The target is a SpoIIAA-like protein from Flavobacteriaceae.

Target sequence: MSKRYDLGFAVVEIREDYLKNTISEGFLVMPKHNKLLLEFVTKYFKDTPFVYISNRINTYSVDPTVYHRTTKIDTLAGIAVVSKNHRQKKLTELESKFFEKELEYFSKIDEALEWKNKILKKE

Starting minibinder: GQKKIIKLFEKIFDEVVELGKILFGPDSDFVKFIVREFPASNSDEAKVIMVDWFLGVLIHGAKQLKVPVPPKFLKDMKETNKMAVEWLENN

Modelled complex:
Amino acid sequence: MSKRYDLGFAVVEIREDYLKNTISEGFLVMPKHNKLLLEFVTKYFKDTPFVYISNRINTYSVDPTVYHRTTKIDTLAGIAVVSKNHRQKKLTELESKFFEKELEYFSKIDEALEWKNKILKKE
Amino acid sequence: GQKKIIKLFEKIFDEVVELGKILFGPDSDFVKFIVREFPASNSDEAKVIMVDWFLGVLIHGAKQLKVPVPPKFLKDMKETNKMAVEWLENN
């Protein structure tokens, strides 16, 4: 079952084994905003392995310190960054210095979903 | 190219650090990261990525938190950020 939440600064979509997050144009994600996003993890994925999909269709910024809490989530198998923009691949490489779990860049959502299945050991 | 972007960022580096302290506090991980990592990097590409990232955070943060920024400094940040973004999009 699919669930969708509009937080104003973000749209969060919850599926069986992934959370997809779309941040608004021009927004800076700070720890307080990330805390709200992580509340969905506690509600839907407390005991279930999942992938976090960062759907980067807008230009926005992230305070890199938010990754300190994200990396501590036991059920989080990895983060997929989805963007058509080649620049985002290079930014993802820098961001990976703050994230101790799998962080991968994809140009298409279908590629991210295939990767999700691989790291969750599904077919 | 890359060296021009890096040189422009270096000219405003002290002001970048000061704005970071205003937005996030003097002991924030953001301020500590930029002060440590930018000077220590041996890679021009890594430096351009940092310029793109850090200036993006400062520009969006100043607007979002409604912190006044001197007009010349804001212009310099936006121009340097635009150059970094465009370089990374094309390379």

All structures and binding outcomes here are computed, and only experiments could confirm them.

## Trial 1: Phe33

Changing binder phenylalanine 33 to isoleucine, in helix 2, leaves predicted affinity about the same. The ring lies against target Leu94 and Phe98, whereas isoleucine meets Pro64 and Phe98, apparently an even exchange of nonpolar contacts. The starting design remains the template, the best design so far on which each substitution is made.

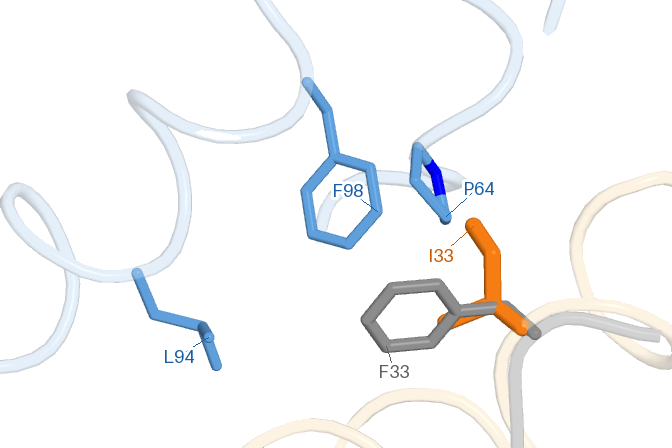
Phenylalanine 33 (gray) to isoleucine (orange), with target Pro64, Leu94 and Phe98 in blue. The close-ups each come from a single predicted structure, whose polar contacts are dashed; the text counts only contacts that most of the models share.

## Trial 2: Ile49

With isoleucine 49 to valine, in helix 3, the binder is predicted to bind better. Both side chains touch target Lys90, Leu91 and Leu94. Elsewhere, binder Val57 reaches target Ser61, and binder Asp29 leaves target Thr65. Valine covers the same patch with less bulk, which may let the helix settle more comfortably. This variant becomes the template.

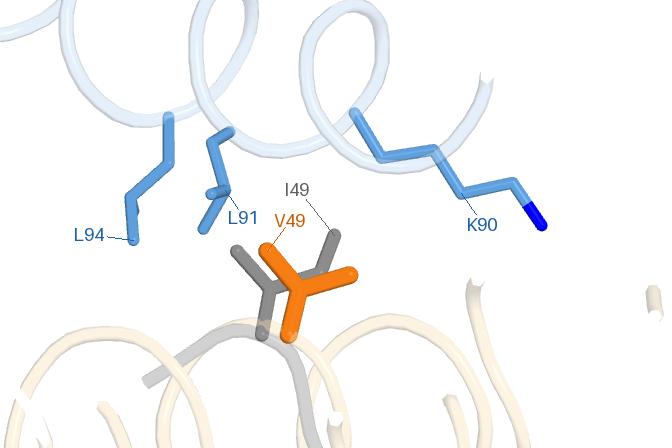
Isoleucine 49 to valine, beside target Lys90, Leu91 and Leu94.

## Trial 3: Asp52

Aspartate 52 to glutamate, in binder helix 3, is expected to hurt. Either acid forms a salt bridge with target Arg87, so the extra length adds no new charge pairing. Binder Asp29 and Trp53 gain contact with target Thr65 and Leu91, respectively, while binder His60 loses target Thr59. These mixed shifts do not clearly explain the result. Asp52 stays.

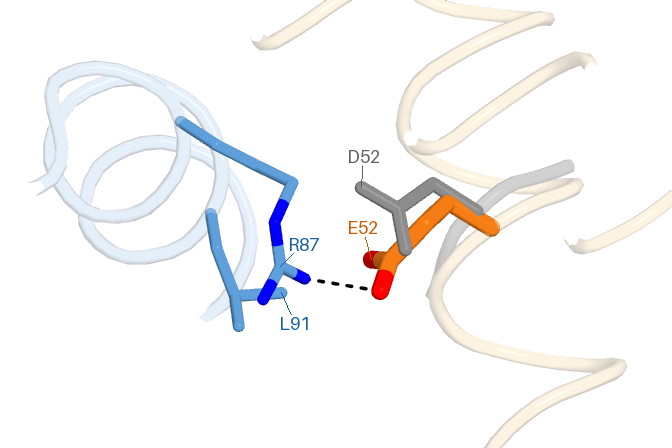
Aspartate 52 to glutamate, with target Arg87 and Leu91.

## Trial 4: His60

On changing histidine 60 to aspartate in binder helix 3, the modelled interface deteriorates. Histidine rests against the target's loop residues Gly26, Thr59, Tyr60 and Ser61 and hydrogen-bonds to Ser61. Aspartate keeps only the Ser61 interactions, suggesting that the ring's broad coverage matters beyond its hydrogen bond. The template keeps His60.

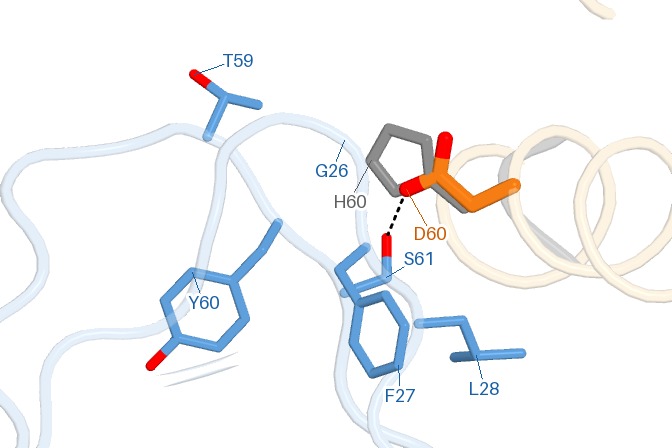
Histidine 60 to aspartate, among target Gly26, Thr59, Tyr60 and Ser61.

## Trial 5: Leu65

Leucine 65 to phenylalanine, in helix 3, makes the binder less likely to bind, by the model. Both residues contact target Met30, and binder His60 loses touch with target Thr59. The larger ring finds no additional partner and may disturb the nearby fit. Leucine is retained.

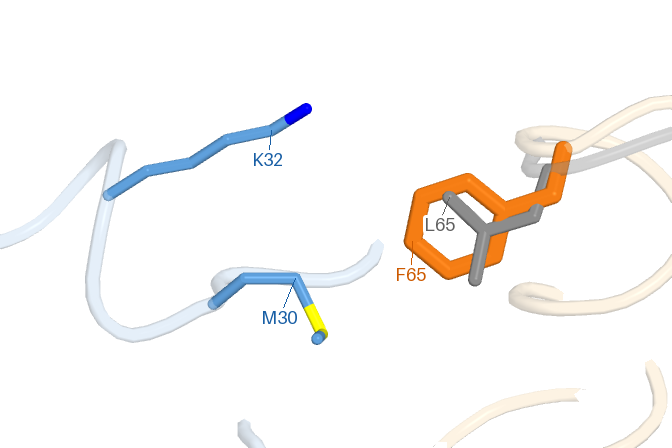
Leucine 65 to phenylalanine, near target Met30 and Lys32.

## Trial 6: Glu89

With glutamate 89 to tyrosine, in binder helix 4, predicted affinity falls. Glutamate hydrogen-bonds to target Asn85 and lies against Arg87. Tyrosine still touches Asn85 but gives up both the bond and the arginine contact. Removing a negative charge near that arginine probably adds to the cost, and the substitution is dropped.

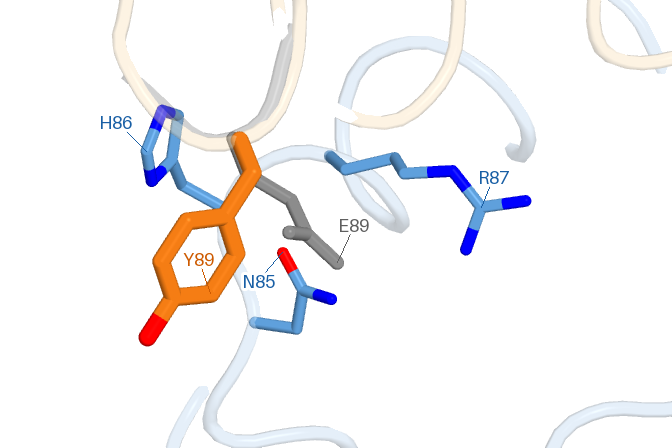
Glutamate 89 to tyrosine, with target Asn85, His86 and Arg87.

## Trial 7: Gly56

Glycine 56 to serine, in binder helix 3, makes no appreciable difference to predicted binding. The hydrogen bond to target Ser61 comes from the binder's backbone, so either residue can supply it. The added hydroxyl finds no partner on the target, and the template keeps glycine.

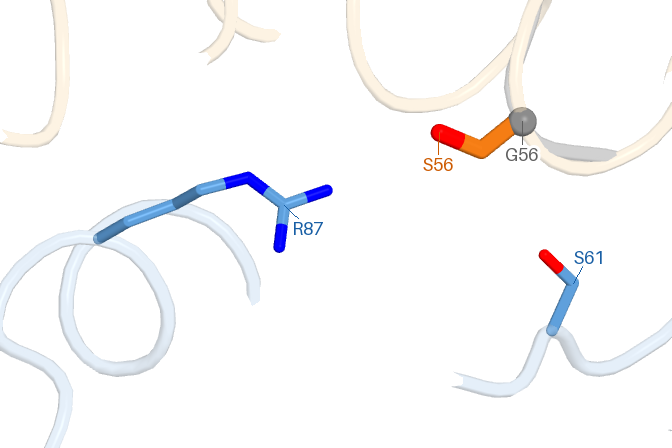
Glycine 56 to serine, near target Ser61 and Arg87.

## Trial 8: Leu88

Carrying leucine 88 to phenylalanine in helix 4, the binder is predicted to bind worse. Leucine leans on target Arg87, and phenylalanine reaches Lys90 as well. However, neighboring binder Glu89 loses its hydrogen bond to target Asn85 and its contact with Arg87. As in trial 6, losing those interactions may be the cause. Leu88 stays.

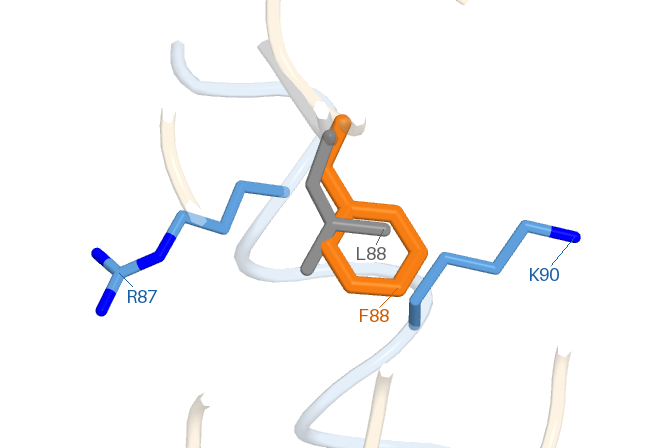
Leucine 88 to phenylalanine, beside target Arg87 and Lys90.

## Trial 9: Val49

Valine 49 to methionine, in binder helix 3, lowers predicted affinity. Methionine keeps valine's contacts with target Lys90 and Leu94 but misses Leu91. Among other shifts, binder Trp53 gains a hydrogen bond to the backbone of target Val62, while binder Asp29 loses one to target His68. A long, flexible chain seems to fit here less well than a compact one, so valine remains.

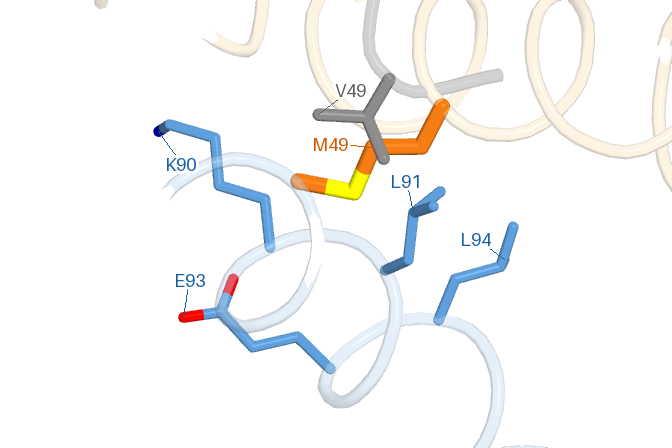
Valine 49 to methionine, with target Lys90, Leu91, Glu93 and Leu94.

## Trial 10: Phe33

After phenylalanine 33 to leucine, in helix 2, the binder is about as likely to bind, by the model. The template's ring touches target Leu94, Lys97 and Phe98, while leucine touches Pro64 and Phe98. Together with trial 1, this suggests that several nonpolar shapes serve as long as they reach target Phe98. The template is unchanged.

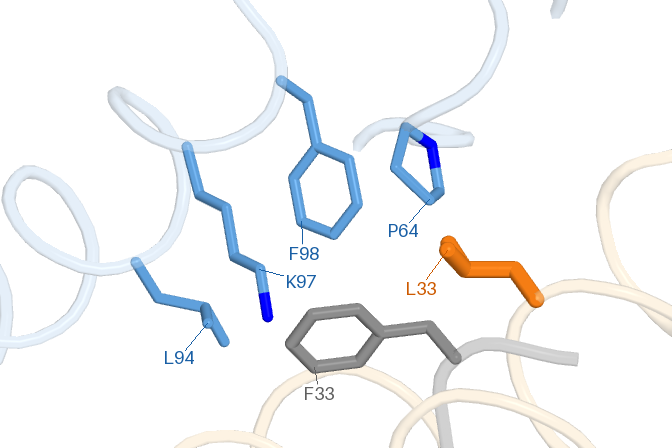
Phenylalanine 33 to leucine, among target Pro64, Leu94, Lys97 and Phe98.

## Trial 11: Val57

Valine 57 to glutamine, in binder helix 3, is expected neither to help nor to hurt. Glutamine preserves the contact with target Ser61 and adds a hydrogen bond to the backbone of Val62. That bond may only repay the cost of taking an amide out of water. Valine is kept.

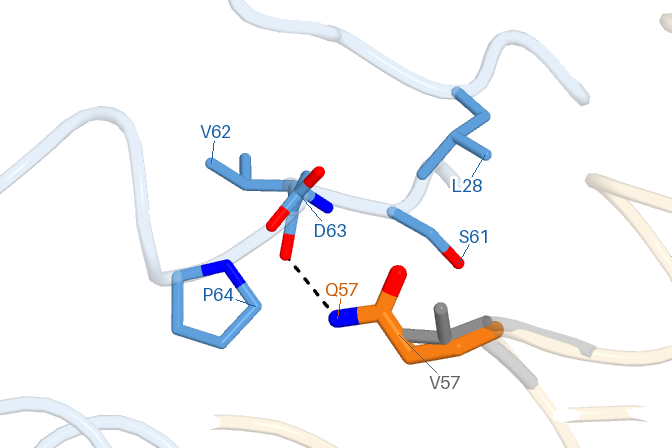
Valine 57 to glutamine, near target Leu28, Ser61, Val62 and Asp63.

## Trial 12: Gln64

With glutamine 64 to histidine, in binder helix 3, the modelled interface deteriorates. Glutamine lies along target Phe27 and Leu28 and hydrogen-bonds to the Leu28 backbone. Histidine merely touches Leu28, and the hydrogen bond from binder Gly56 to target Ser61 also disappears. The ring probably cannot reproduce the reach and geometry of the amide. Gln64 stays.

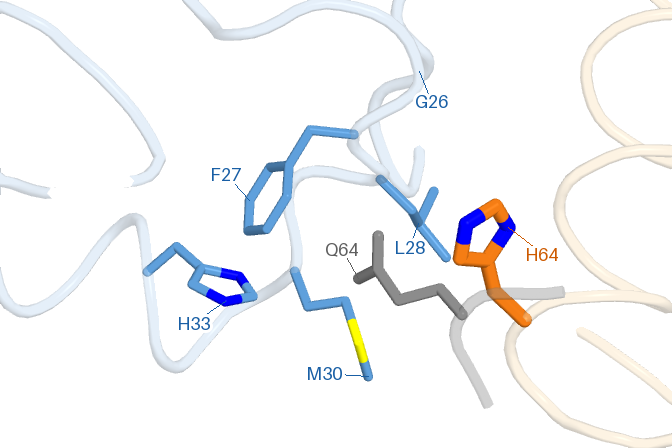
Glutamine 64 to histidine, beside target Phe27 and Leu28.

## Trial 13: Val49

Valine 49 to arginine, in helix 3, makes the binder far less likely to bind, by the model. The variant cannot be placed reliably on the target, so its contacts are unknown. Valine sits against target Lys90, Leu91 and Leu94, where a long cation would plausibly crowd the leucines and repel the lysine. The template keeps valine.

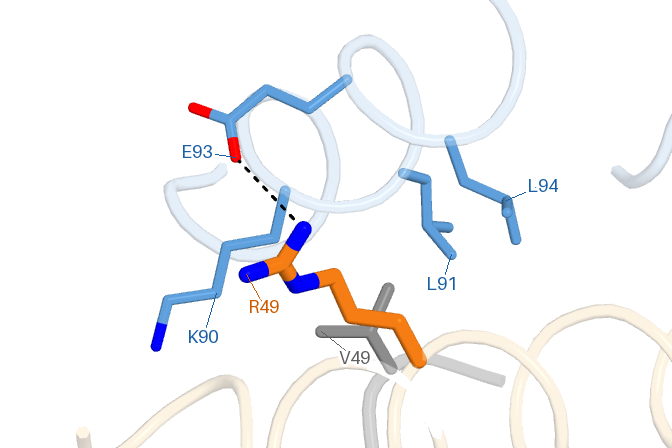
Valine 49 to arginine, with target Lys90, Leu91, Glu93 and Leu94.

## Trial 14: Ser28

On changing serine 28 to asparagine in a binder loop, predicted affinity rises sharply. Serine has no consistent target contact, and asparagine only grazes target Asp63 and Thr65, which hardly explains so large an effect. The benefit may be partly indirect: although a few contacts lapse elsewhere, binder Trp53 now meets target Leu91 and Glu95 and hydrogen-bonds to the Val62 backbone. Asn28 joins Val49 in the template.

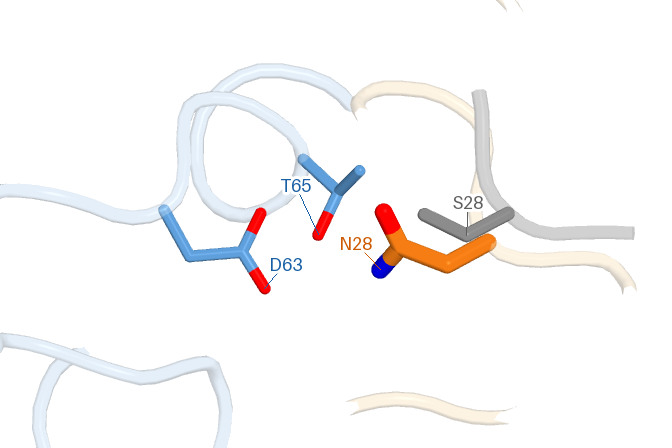
Serine 28 to asparagine, near target Asp63 and Thr65.

## Trial 15: Val57

Valine 57 to tyrosine, in binder helix 3, is expected to hurt greatly. In this template valine touches target Leu28, whereas tyrosine contacts and hydrogen-bonds to Asp63. Binder Phe24 also loses target Met30, and binder Glu89 loses its packing against target Asn85. Since glutamine is tolerated on the earlier template, the rigid bulk of the ring is a likely problem. The substitution is set aside.

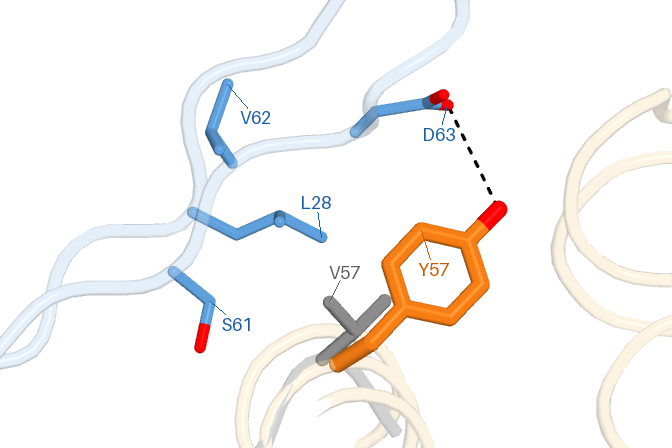
Valine 57 to tyrosine, with target Leu28, Ser61, Val62 and Asp63.

## Trial 16: Trp53

With tryptophan 53 to tyrosine, in binder helix 3, the modelled interface improves. Both residues hydrogen-bond to the backbone of target Val62 and touch Pro64, Leu91, Leu94 and Glu95. Tyrosine adds packing against Val62 and a hydrogen bond to Glu95. It gives up target Phe98, which binder Phe30 now reaches. The smaller ring with its hydroxyl appears to suit this largely nonpolar site with an acidic edge. Tyr53 is carried forward.

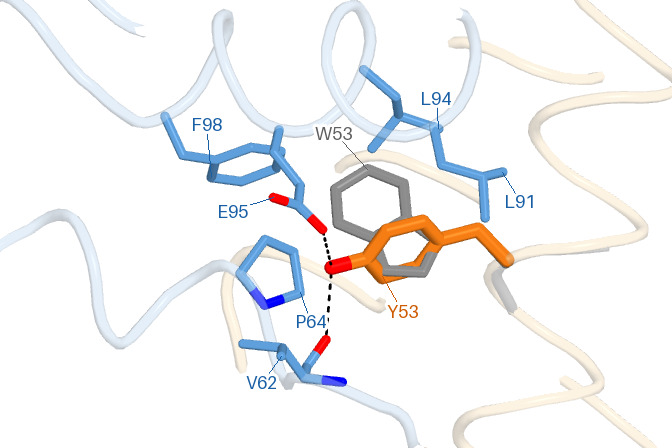
Tryptophan 53 to tyrosine, among target Val62, Pro64, Leu91, Leu94, Glu95 and Phe98.

## Final design

The best design in the series combines serine 28 to asparagine, isoleucine 49 to valine and tryptophan 53 to tyrosine. It is predicted to bind far better than the start, and its interface is modelled with confidence.

Final sequence: GQKKIIKLFEKIFDEVVELGKILFGPDNDFVKFIVREFPASNSDEAKVVMVDYFLGVLIHGAKQLKVPVPPKFLKDMKETNKMAVEWLENN

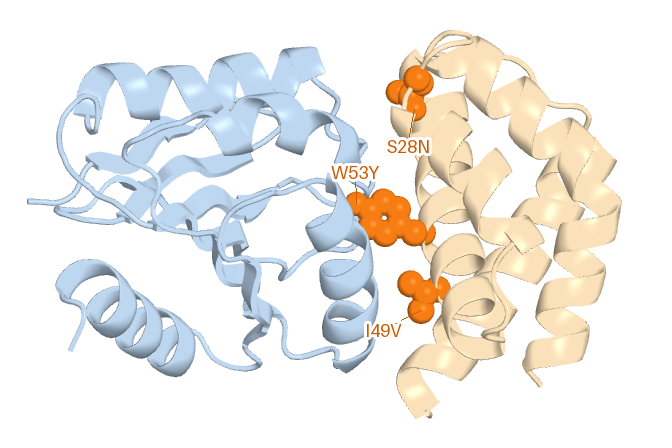
The final complex, with the target pale blue, the binder pale orange and the side chains that differ from the start as orange spheres.

## What the predictions favor

Binder helix 3 carries most of the interface. Against the target helix bearing Leu91 and Leu94, the predictions favor a small, branched nonpolar residue at binder position 49 and a hydrogen-bonding aromatic at 53, with tyrosine preferred to tryptophan. Along the target's loops, they favor the ring of binder His60 and the amide of binder Gln64. In the binder's own loop they strongly prefer asparagine to serine at 28, where it hydrogen-bonds to target Asp63 in the final model.

Acidic side chains complement the target's basic patch. Binder Asp52 pairs with target Arg87, binder Glu89 meets target Asn85 and Arg87, and binder Glu45, which is never varied, pairs with target Lys90. There is latitude at binder position 33 for isoleucine or leucine, at 56 for serine and at 57 for glutamine.

The predictions argue most strongly against arginine at binder position 49 and tyrosine at 57. They also disfavor methionine at 49, a longer acid at 52, aspartate at 60, histidine at 64 and the aromatic rings tried at 65, 88 and 89. A new contact or hydrogen bond does not by itself raise predicted affinity, so each needs weighing against the interactions it displaces.